A site built mostly from loops, with nonpolar side chains lying beside polar and acidic ones, poses a mixed chemical problem: a binder has to fit its shape while compensating any polar group that it strips of water. The target here was a thioredoxin from Pseudomonadota, and the binder was a nanobody (VHH). All structures and binding effects below were computed, and none was measured.

Target sequence: MISQLTSGNFDMAVRNAPGVHVIRFWAEWCHPCRVMQPMFEQAADELNRLVHFAEVNIDESPALANEFGVMSIPTMVVVRDGKPVARTVGALPKSAITQLAMSHLG

Starting nanobody, numbered sequentially along the chain: DVQLVESGGGVVQPGGSLRLSCVASGYEVSGSHHGWYRQAPGKEREKVAHITEDRSTSYADSAKGRFTISRDESKNTVYLQMNSLRPEDTAAYYCRAVVDANFRLYWGQGTLVTVSS

A model of the two together, with the target as the first chain:
Amino acid sequence: MISQLTSGNFDMAVRNAPGVHVIRFWAEWCHPCRVMQPMFEQAADELNRLVHFAEVNIDESPALANEFGVMSIPTMVVVRDGKPVARTVGALPKSAITQLAMSHLG
Amino acid sequence: DVQLVESGGGVVQPGGSLRLSCVASGYEVSGSHHGWYRQAPGKEREKVAHITEDRSTSYADSAKGRFTISRDESKNTVYLQMNSLRPEDTAAYYCRAVVDANFRLYWGQGTLVTVSS
């Protein structure tokens, strides 16, 4: 499933958690974020048990967006074992999302 | 060169009013989404109010009924009218813009509001 991240749960859910996390930064007013959403959900379903998928609403958690230097949305950040290892800007199709996530497994 | 400059902060008594201004340059406010955020000492930055390019507005629960976001395209400026101010409204207030088709985010430097008796 896709975790909904805030500053209150981020440390336990991502920063101090092992494994690969793909975090999408989004907002309700962002049309490309809405277009991407079903493809992100499909990628999360396909990679269940292998990759942790999560979201940050930048209007509700602006401090997290600032921490990761998010300067446009949608943006995905890949965090592995608490360290950012990749980012992408812009909406991506499902196959690109899954390939990004899988490239960091291992 | 997108820039946002906030002004209008200051010290005010509880129950008072302030109007914050966010003067934009490098783009036209009429085509963009804007918001006001605040950060109190020891707390995280939080949403206060948003206005969309088509002038739809939304507010945090703490601001609803007391604060009004608006814009004046002739002055390229976004405002936050703050009424019935309370000590818990004390914070640095920041303007944020979303500019162009790439949904780029820009922040101002902030203006300090202190509400104290």
């Amino acid at each position: 499933m896709i975790s909904q991240l805030t500053s209150g749960n981020f440390d336990m859910a991502v920063r101090n958690a092992p494994g690969v996390h793909v975090i999408r930064f989004w907002a309700e007013w962002c049309h490309p974020c809405r277009v991407m959403q079903p493809m992100f959900e499909q990628a999360a379903d396909e990679l269940n048990r292998l990759v942790h998928f999560a979201e940050v609403n930048i209007d509700e958690s602006p401090a997290l967006a600032n921490e990761f230097g998010v300067m446009s949305i949608p943006t995905m950040v890949v965090v592995r074992d608490g360290k950012p290892v990749a980012r992408t800007v812009g909406a991506l199709p499902k196959s690109a999302i899954t390939q990004l996530a899988m490239s960091h497994l291992g | 060169d997108v820039q946002l400059v906030e002004s209008g902060g200051g010290v005010v008594q509880p129950g008072g009013s302030l109007r914050l201004s966010c003067v934009a340059s490098g783009y036209e406010v009429s085509g963009s989404h804007h918001g006001w955020y605040r950060q109190a000492p020891g707390k995280e930055r939080e949403k206060v109010a948003h206005i969309t390019e088509d002038r739809s507005t939304s507010y945090a629960d703490s601001a609803k009924g007391r604060f009004t976001i608006s814009r004046d395209e002739s002055k390229n400026t976004v405002y936050l009218q703050m009424n019935s101010l309370r000590p818990e409204d004390t914070a640095a207030y920041y303007c944020r813009a979303v500019v162009d088709a790439n949904f780029r985010l820009y922040w101002g430097q902030g203006t300090l509001v202190t509400v104290s008796s």

The first mutant changed F to L at position 103 and L to K at position 105, both in CDR3. The starting design had no reliable placement on the target, so neither old residue had assignable contacts. With these changes, recognition was predicted to deteriorate. The mutant could not be placed either, which left the loss unexplained, and the starting design was kept.

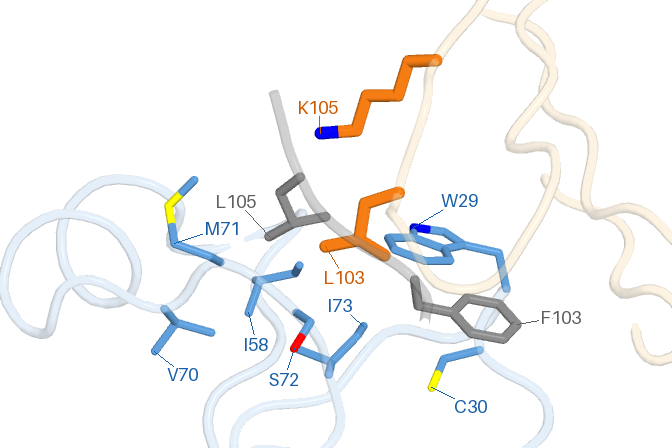
F to L at position 103 and L to K at position 105, with old side chains gray, new ones orange, and target residues, including W29, I58 and M71, blue. Each close-up shows one of several predicted models, with close polar atoms joined by dashes; some don't hold up in repeat predictions, and the text doesn't count them.

The next mutant tried V to L at position 98 and L to E at position 105, again at CDR3 positions with unknown contacts. Predicted binding fell below that of the starting design. No dependable pose emerged to separate the effect of the added bulk from that of the new charge.

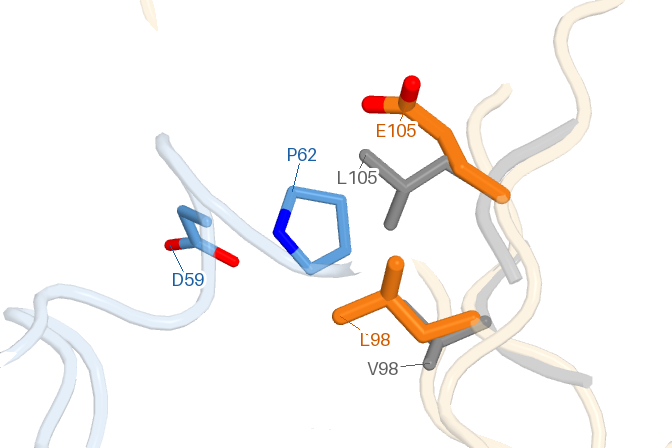
V to L at position 98 and L to E at position 105 near target D59 and P62, with the old binder laid onto the new pose.

S to R at position 56, in CDR2, came with F to Y at position 103, neither old residue having a defined partner. As a result, modelled affinity increased, and this became the best design so far. Binder Y103 lay against target W29, C30, P32 and I73, and its backbone hydrogen-bonded to that of I73, while binder R56 made no lasting contact. Tyrosine keeps the aromatic ring and adds a hydroxyl, which may suit a partly exposed nonpolar patch, but neither change was tested alone.

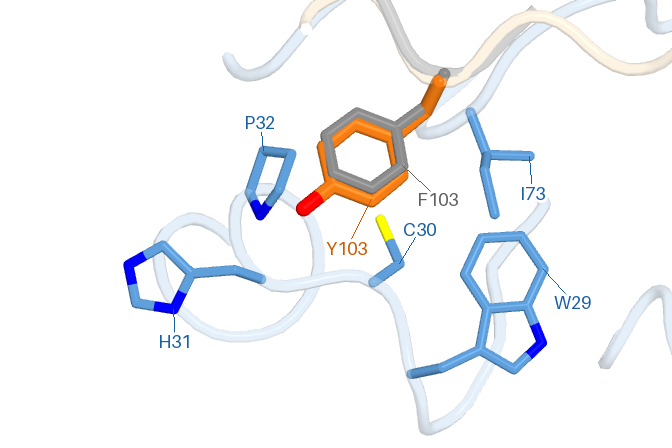
F to Y at position 103, with target W29, C30, H31, P32 and I73.

CDR3 was then changed by N to D at position 102 and L to N at position 105. N102 had grazed target S72 and I73, while L105 had rested on target I58 and M71, with a backbone hydrogen bond to M71. What followed was a large predicted impairment, and the pose became uncertain. A polar amide probably suited those nonpolar partners poorly, though the new charge at 102 may also have mattered.

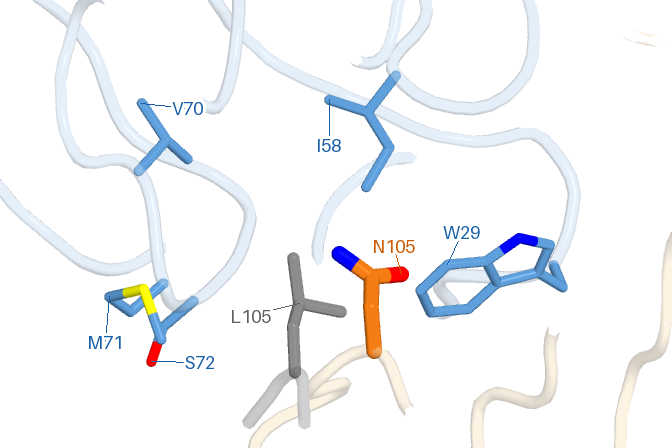
L to N at position 105, with target W29, I58, V70, M71 and S72.

A single change, L to I at position 105, reshaped the side chain resting on target I58 and M71. Recognition was expected to improve, and the change was carried forward. I105 kept both contacts and the backbone bond, and also reached target S72. Elsewhere, binder K47 gained a salt bridge to target E60 and binder W107 met target P62, while binder Y37 lost its hydrogen bond to target D59 and binder R45 left P62. Isoleucine branches close to the backbone, which may favor the extended shape needed for backbone pairing.

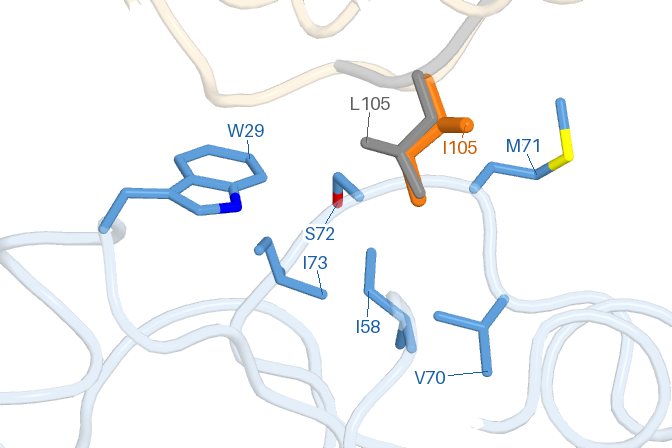
L to I at position 105, with target residues including I58, M71 and S72.

S to A at position 32, in CDR1, and V to L at position 99, in CDR3, replaced residues with no persistent target contact. Computed binding improved over the best design so far, and both changes were kept. Neither new residue engaged the target steadily, so the contacts did not explain the gain.

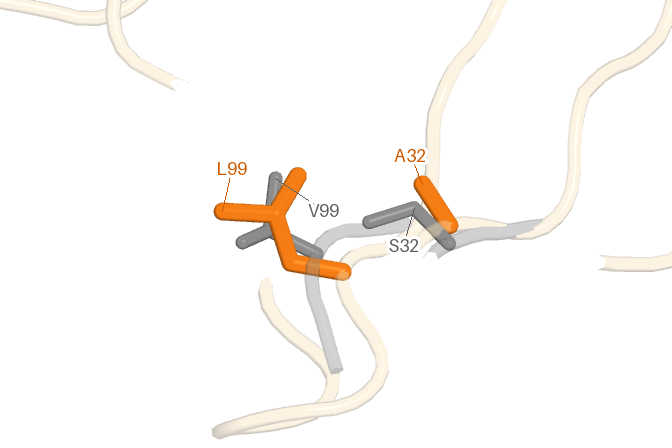
S to A at position 32 and V to L at position 99, with no target residue near enough to draw.

Another mutant combined Y to K at position 103 with I to S at position 105. The tyrosine had covered target W29, C30, P32 and I73, and the isoleucine target I58, M71 and S72. Predicted affinity dropped sharply as a result. No trustworthy pose remained, plausibly because both nonpolar patches now faced side chains that prefer water.

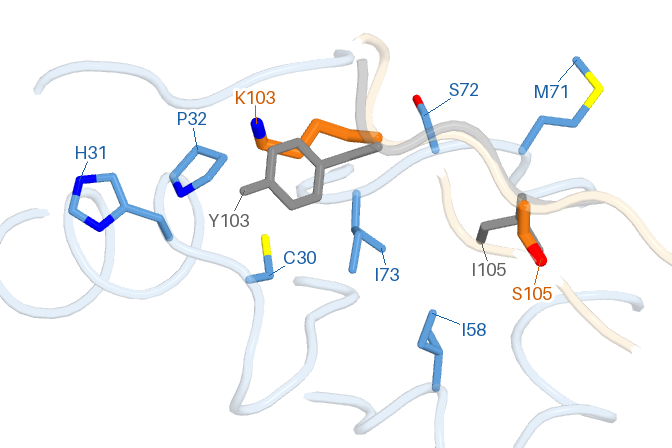
Y to K at position 103 and I to S at position 105, laid onto the earlier pose near target P32, I58, M71 and I73.

The binder next received R to G at position 96 and R to Y at position 104, both in CDR3. R96 had formed a salt bridge with target D59, and R104 had leaned on target S72. Severe impairment of binding was predicted, and the mutant could not be placed reliably. Glycine cannot pair with an acid and also loosens the backbone, a likely cost, although the change at 104 could have shared the blame.

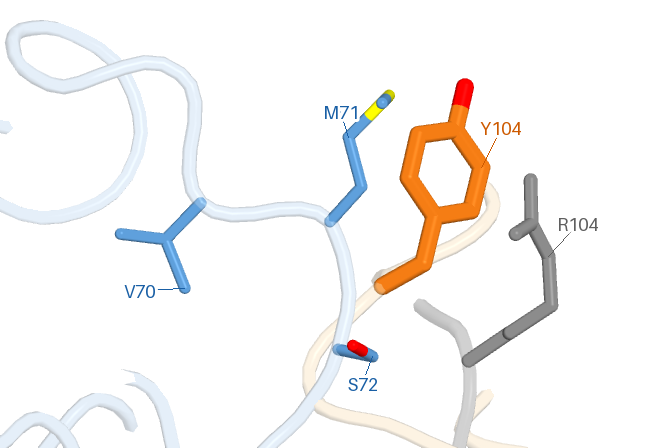
R to Y at position 104, laid onto the earlier pose beside target V70, M71 and S72.

V to T at position 29 altered a CDR1 residue that had no regular partner on the target. Recognition was predicted to continue about unaltered, and the change was not adopted. Threonine found no partner either, and its similar size probably made it easy to accommodate.

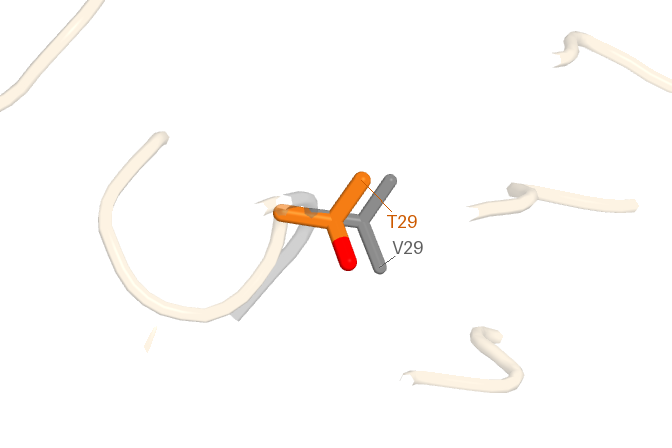
V to T at position 29, with no target residue within drawing range.

R to S at position 56 was paired with I to F at position 105. R56 had made no stable contact, whereas I105 had touched target I58, M71 and S72. Modelled binding deteriorated greatly against the best design so far. Yet F105 kept those contacts and the backbone bond and added target V70 and I73, while binder S56 stayed unengaged. The ring may have been too bulky to sit comfortably, or the arginine may have helped indirectly. Touching more residues did not ensure a better prediction.

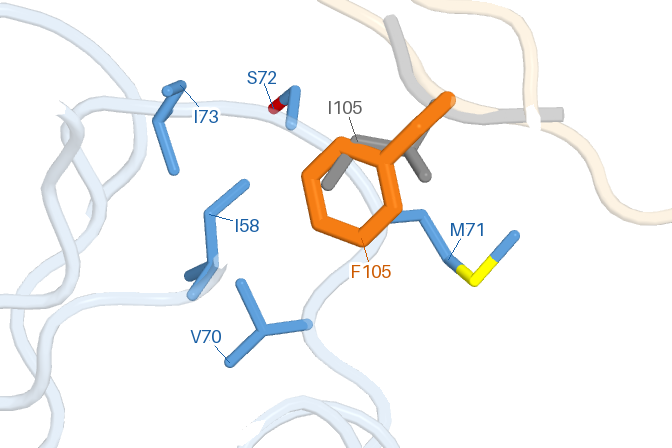
I to F at position 105, with target I58, V70, M71, S72 and I73.

Y to G at position 103 and I to L at position 105 replaced the ring on target W29, C30, P32 and I73 and the side chain on target I58, M71 and S72. Expected affinity decreased steeply. G103 retained only the backbone bond to I73, while L105 kept the isoleucine's contacts and added I73. The missing ring was the likelier main cause, though leucine had already fared worse than isoleucine.

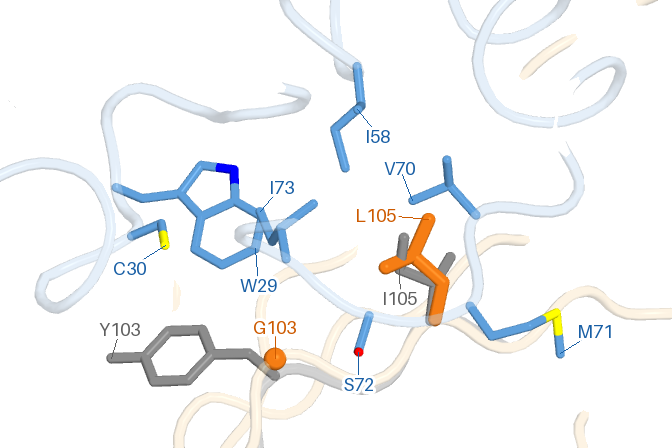
Y to G at position 103 and I to L at position 105, with target residues including W29, I58, M71 and I73.

The binder was then changed by Y to P at position 103 and R to N at position 104. Y103 had supplied both its ring contacts and the backbone bond to target I73, and R104 had touched target S72. A large predicted impairment followed, with no settled pose. Proline lacks an aromatic ring and a backbone NH, so it may have disrupted both packing and pairing, but its effect was not separated from the asparagine's.

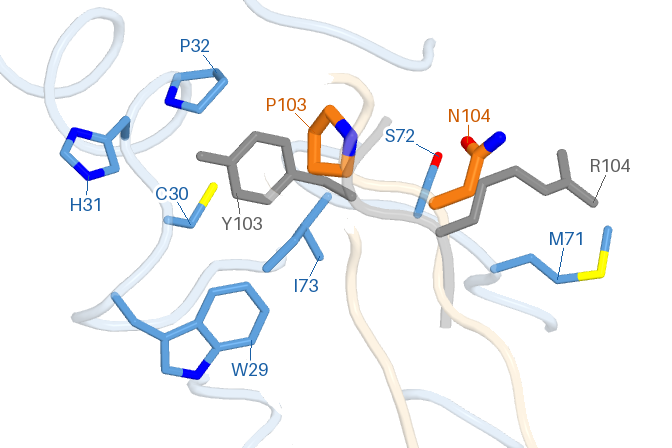
Y to P at position 103 and R to N at position 104, with target residues including W29, P32, S72 and I73.

H to P at position 33, in CDR1, came with I to L at position 105. H33 had lain against target W29, and I105 against target I58, M71 and S72. With both made, recognition was predicted to deteriorate badly, and the placement became unreliable. Leucine at 105 had been compatible with a defined pose before, which cast suspicion on the proline.

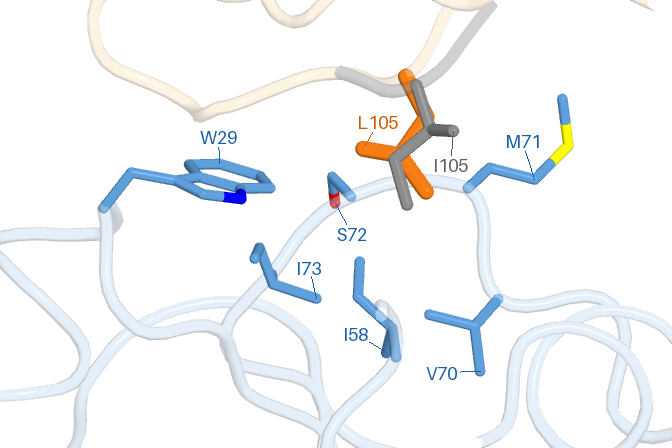
I to L at position 105, with target residues including W29, I58 and M71.

H to L at position 33 was made alone, at the residue bordering target W29. Predicted binding fell far below that of the best design so far, and no dependable contacts could be assigned. A nonpolar side chain was evidently not enough here, suggesting that histidine's flat shape or polarity mattered beside the tryptophan.

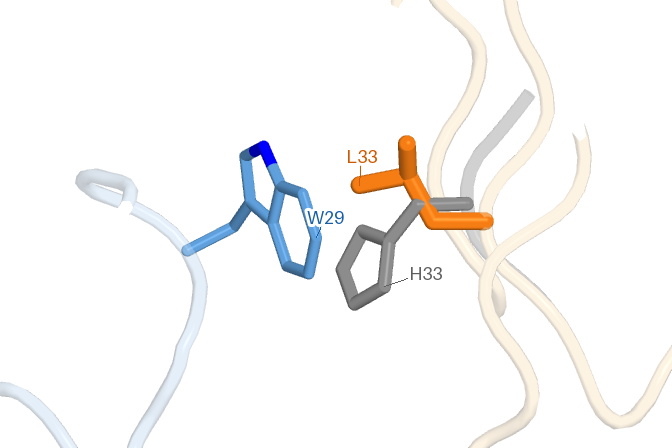
H to L at position 33, with target W29.

One mutant made three changes in CDR1: V to T at position 29, G to F at position 31 and H to N at position 34. None of the old residues had steadily touched the target. Computed affinity increased, and all three were carried forward. The new residues made no steady contact either, but binder H33 gained a hydrogen bond to target W29 and binder R104 reached target M71, while binder K47 lost its salt bridge to target E60. The loop may have settled differently. Since the threonine alone had been neutral, the gain probably required at least one of the other changes.

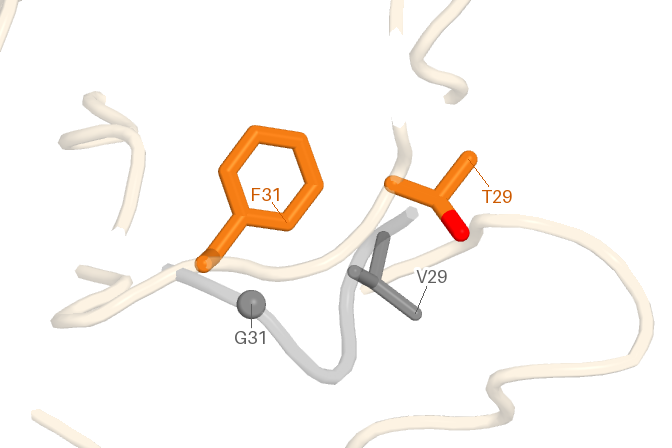
V to T at position 29 and G to F at position 31, with the old binder laid onto the new pose and no target residue close enough to draw.

On this background, the binder again received H to P at position 33 and I to L at position 105. H33 had both touched and hydrogen-bonded to target W29, and I105 had sat on target I58, M71 and S72. What followed for predicted binding was a heavy loss. P33 touched W29 without the bond, and L105 traded S72 for W29. Binder H50 left target D59 to bond with W29, binder E44 and K47 met target A63 and D59 respectively, and binder W107 lost target P62. The rearranged contacts apparently could not replace the original fit.

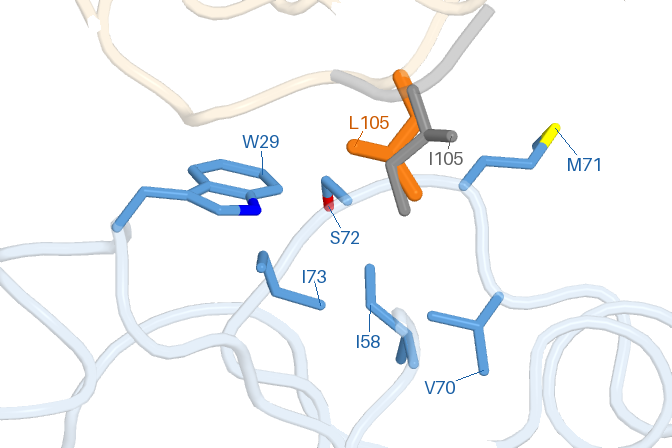
I to L at position 105, with target W29, I58, V70, M71, S72 and I73.

Y to S at position 103 replaced only the residue that had covered target W29, C30, P32 and I73. With this change, recognition was expected to deteriorate greatly. S103 still touched W29 and I73 but lost C30, P32 and the backbone bond, and binder H33 lost its hydrogen bond to W29. A hydroxyl without the ring was insufficient, probably because the ring both covered the patch and steadied the neighboring bonds.

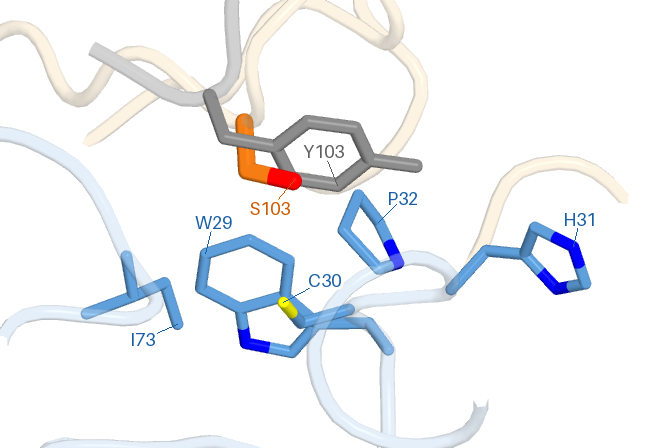
Y to S at position 103, with target W29, C30, H31, P32 and I73.

The best design overall was the mutant with three CDR1 changes. It differed from the start by T29, F31, A32, N34, R56, L99, Y103 and I105, had a confidently modelled interface, and was predicted to bind far better.

Final sequence: DVQLVESGGGVVQPGGSLRLSCVASGYETSFAHNGWYRQAPGKEREKVAHITEDRRTSYADSAKGRFTISRDESKNTVYLQMNSLRPEDTAAYYCRAVLDANYRIYWGQGTLVTVSS

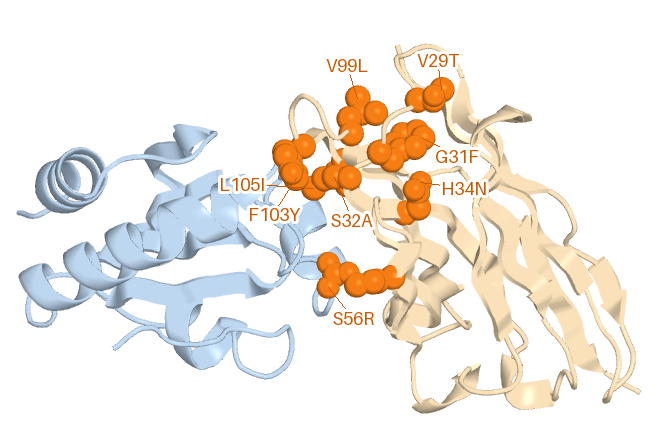
The whole final complex, with the target pale blue, the binder pale orange and side chains that differ from the start as orange spheres.

The predictions favored a CDR3 that paired its backbone with target M71 and I73 while covering the nonpolar surface alongside. That meant tyrosine at 103 over target W29, C30, P32 and I73, and isoleucine at 105 on target I58, M71 and S72, with R104 between them. Target W29 was further enclosed by the binder's hydrogen-bonding H33 and small nonpolar A32 and V98. Target D59 was met by a positive charge from binder R96, together with Y37 and H50, while binder W107 rested on target P62 and binder E44 hydrogen-bonded to target S7. Some gains came from positions without direct contacts.

The clearest things to avoid were serine at 103, leucine at 33 and, less severely, leucine at 105. Other nonaromatic residues at 103, polar, charged or aromatic residues at 105, proline at 33 and loss of R96 or R104 were also disfavored, though only ever in combination with another change.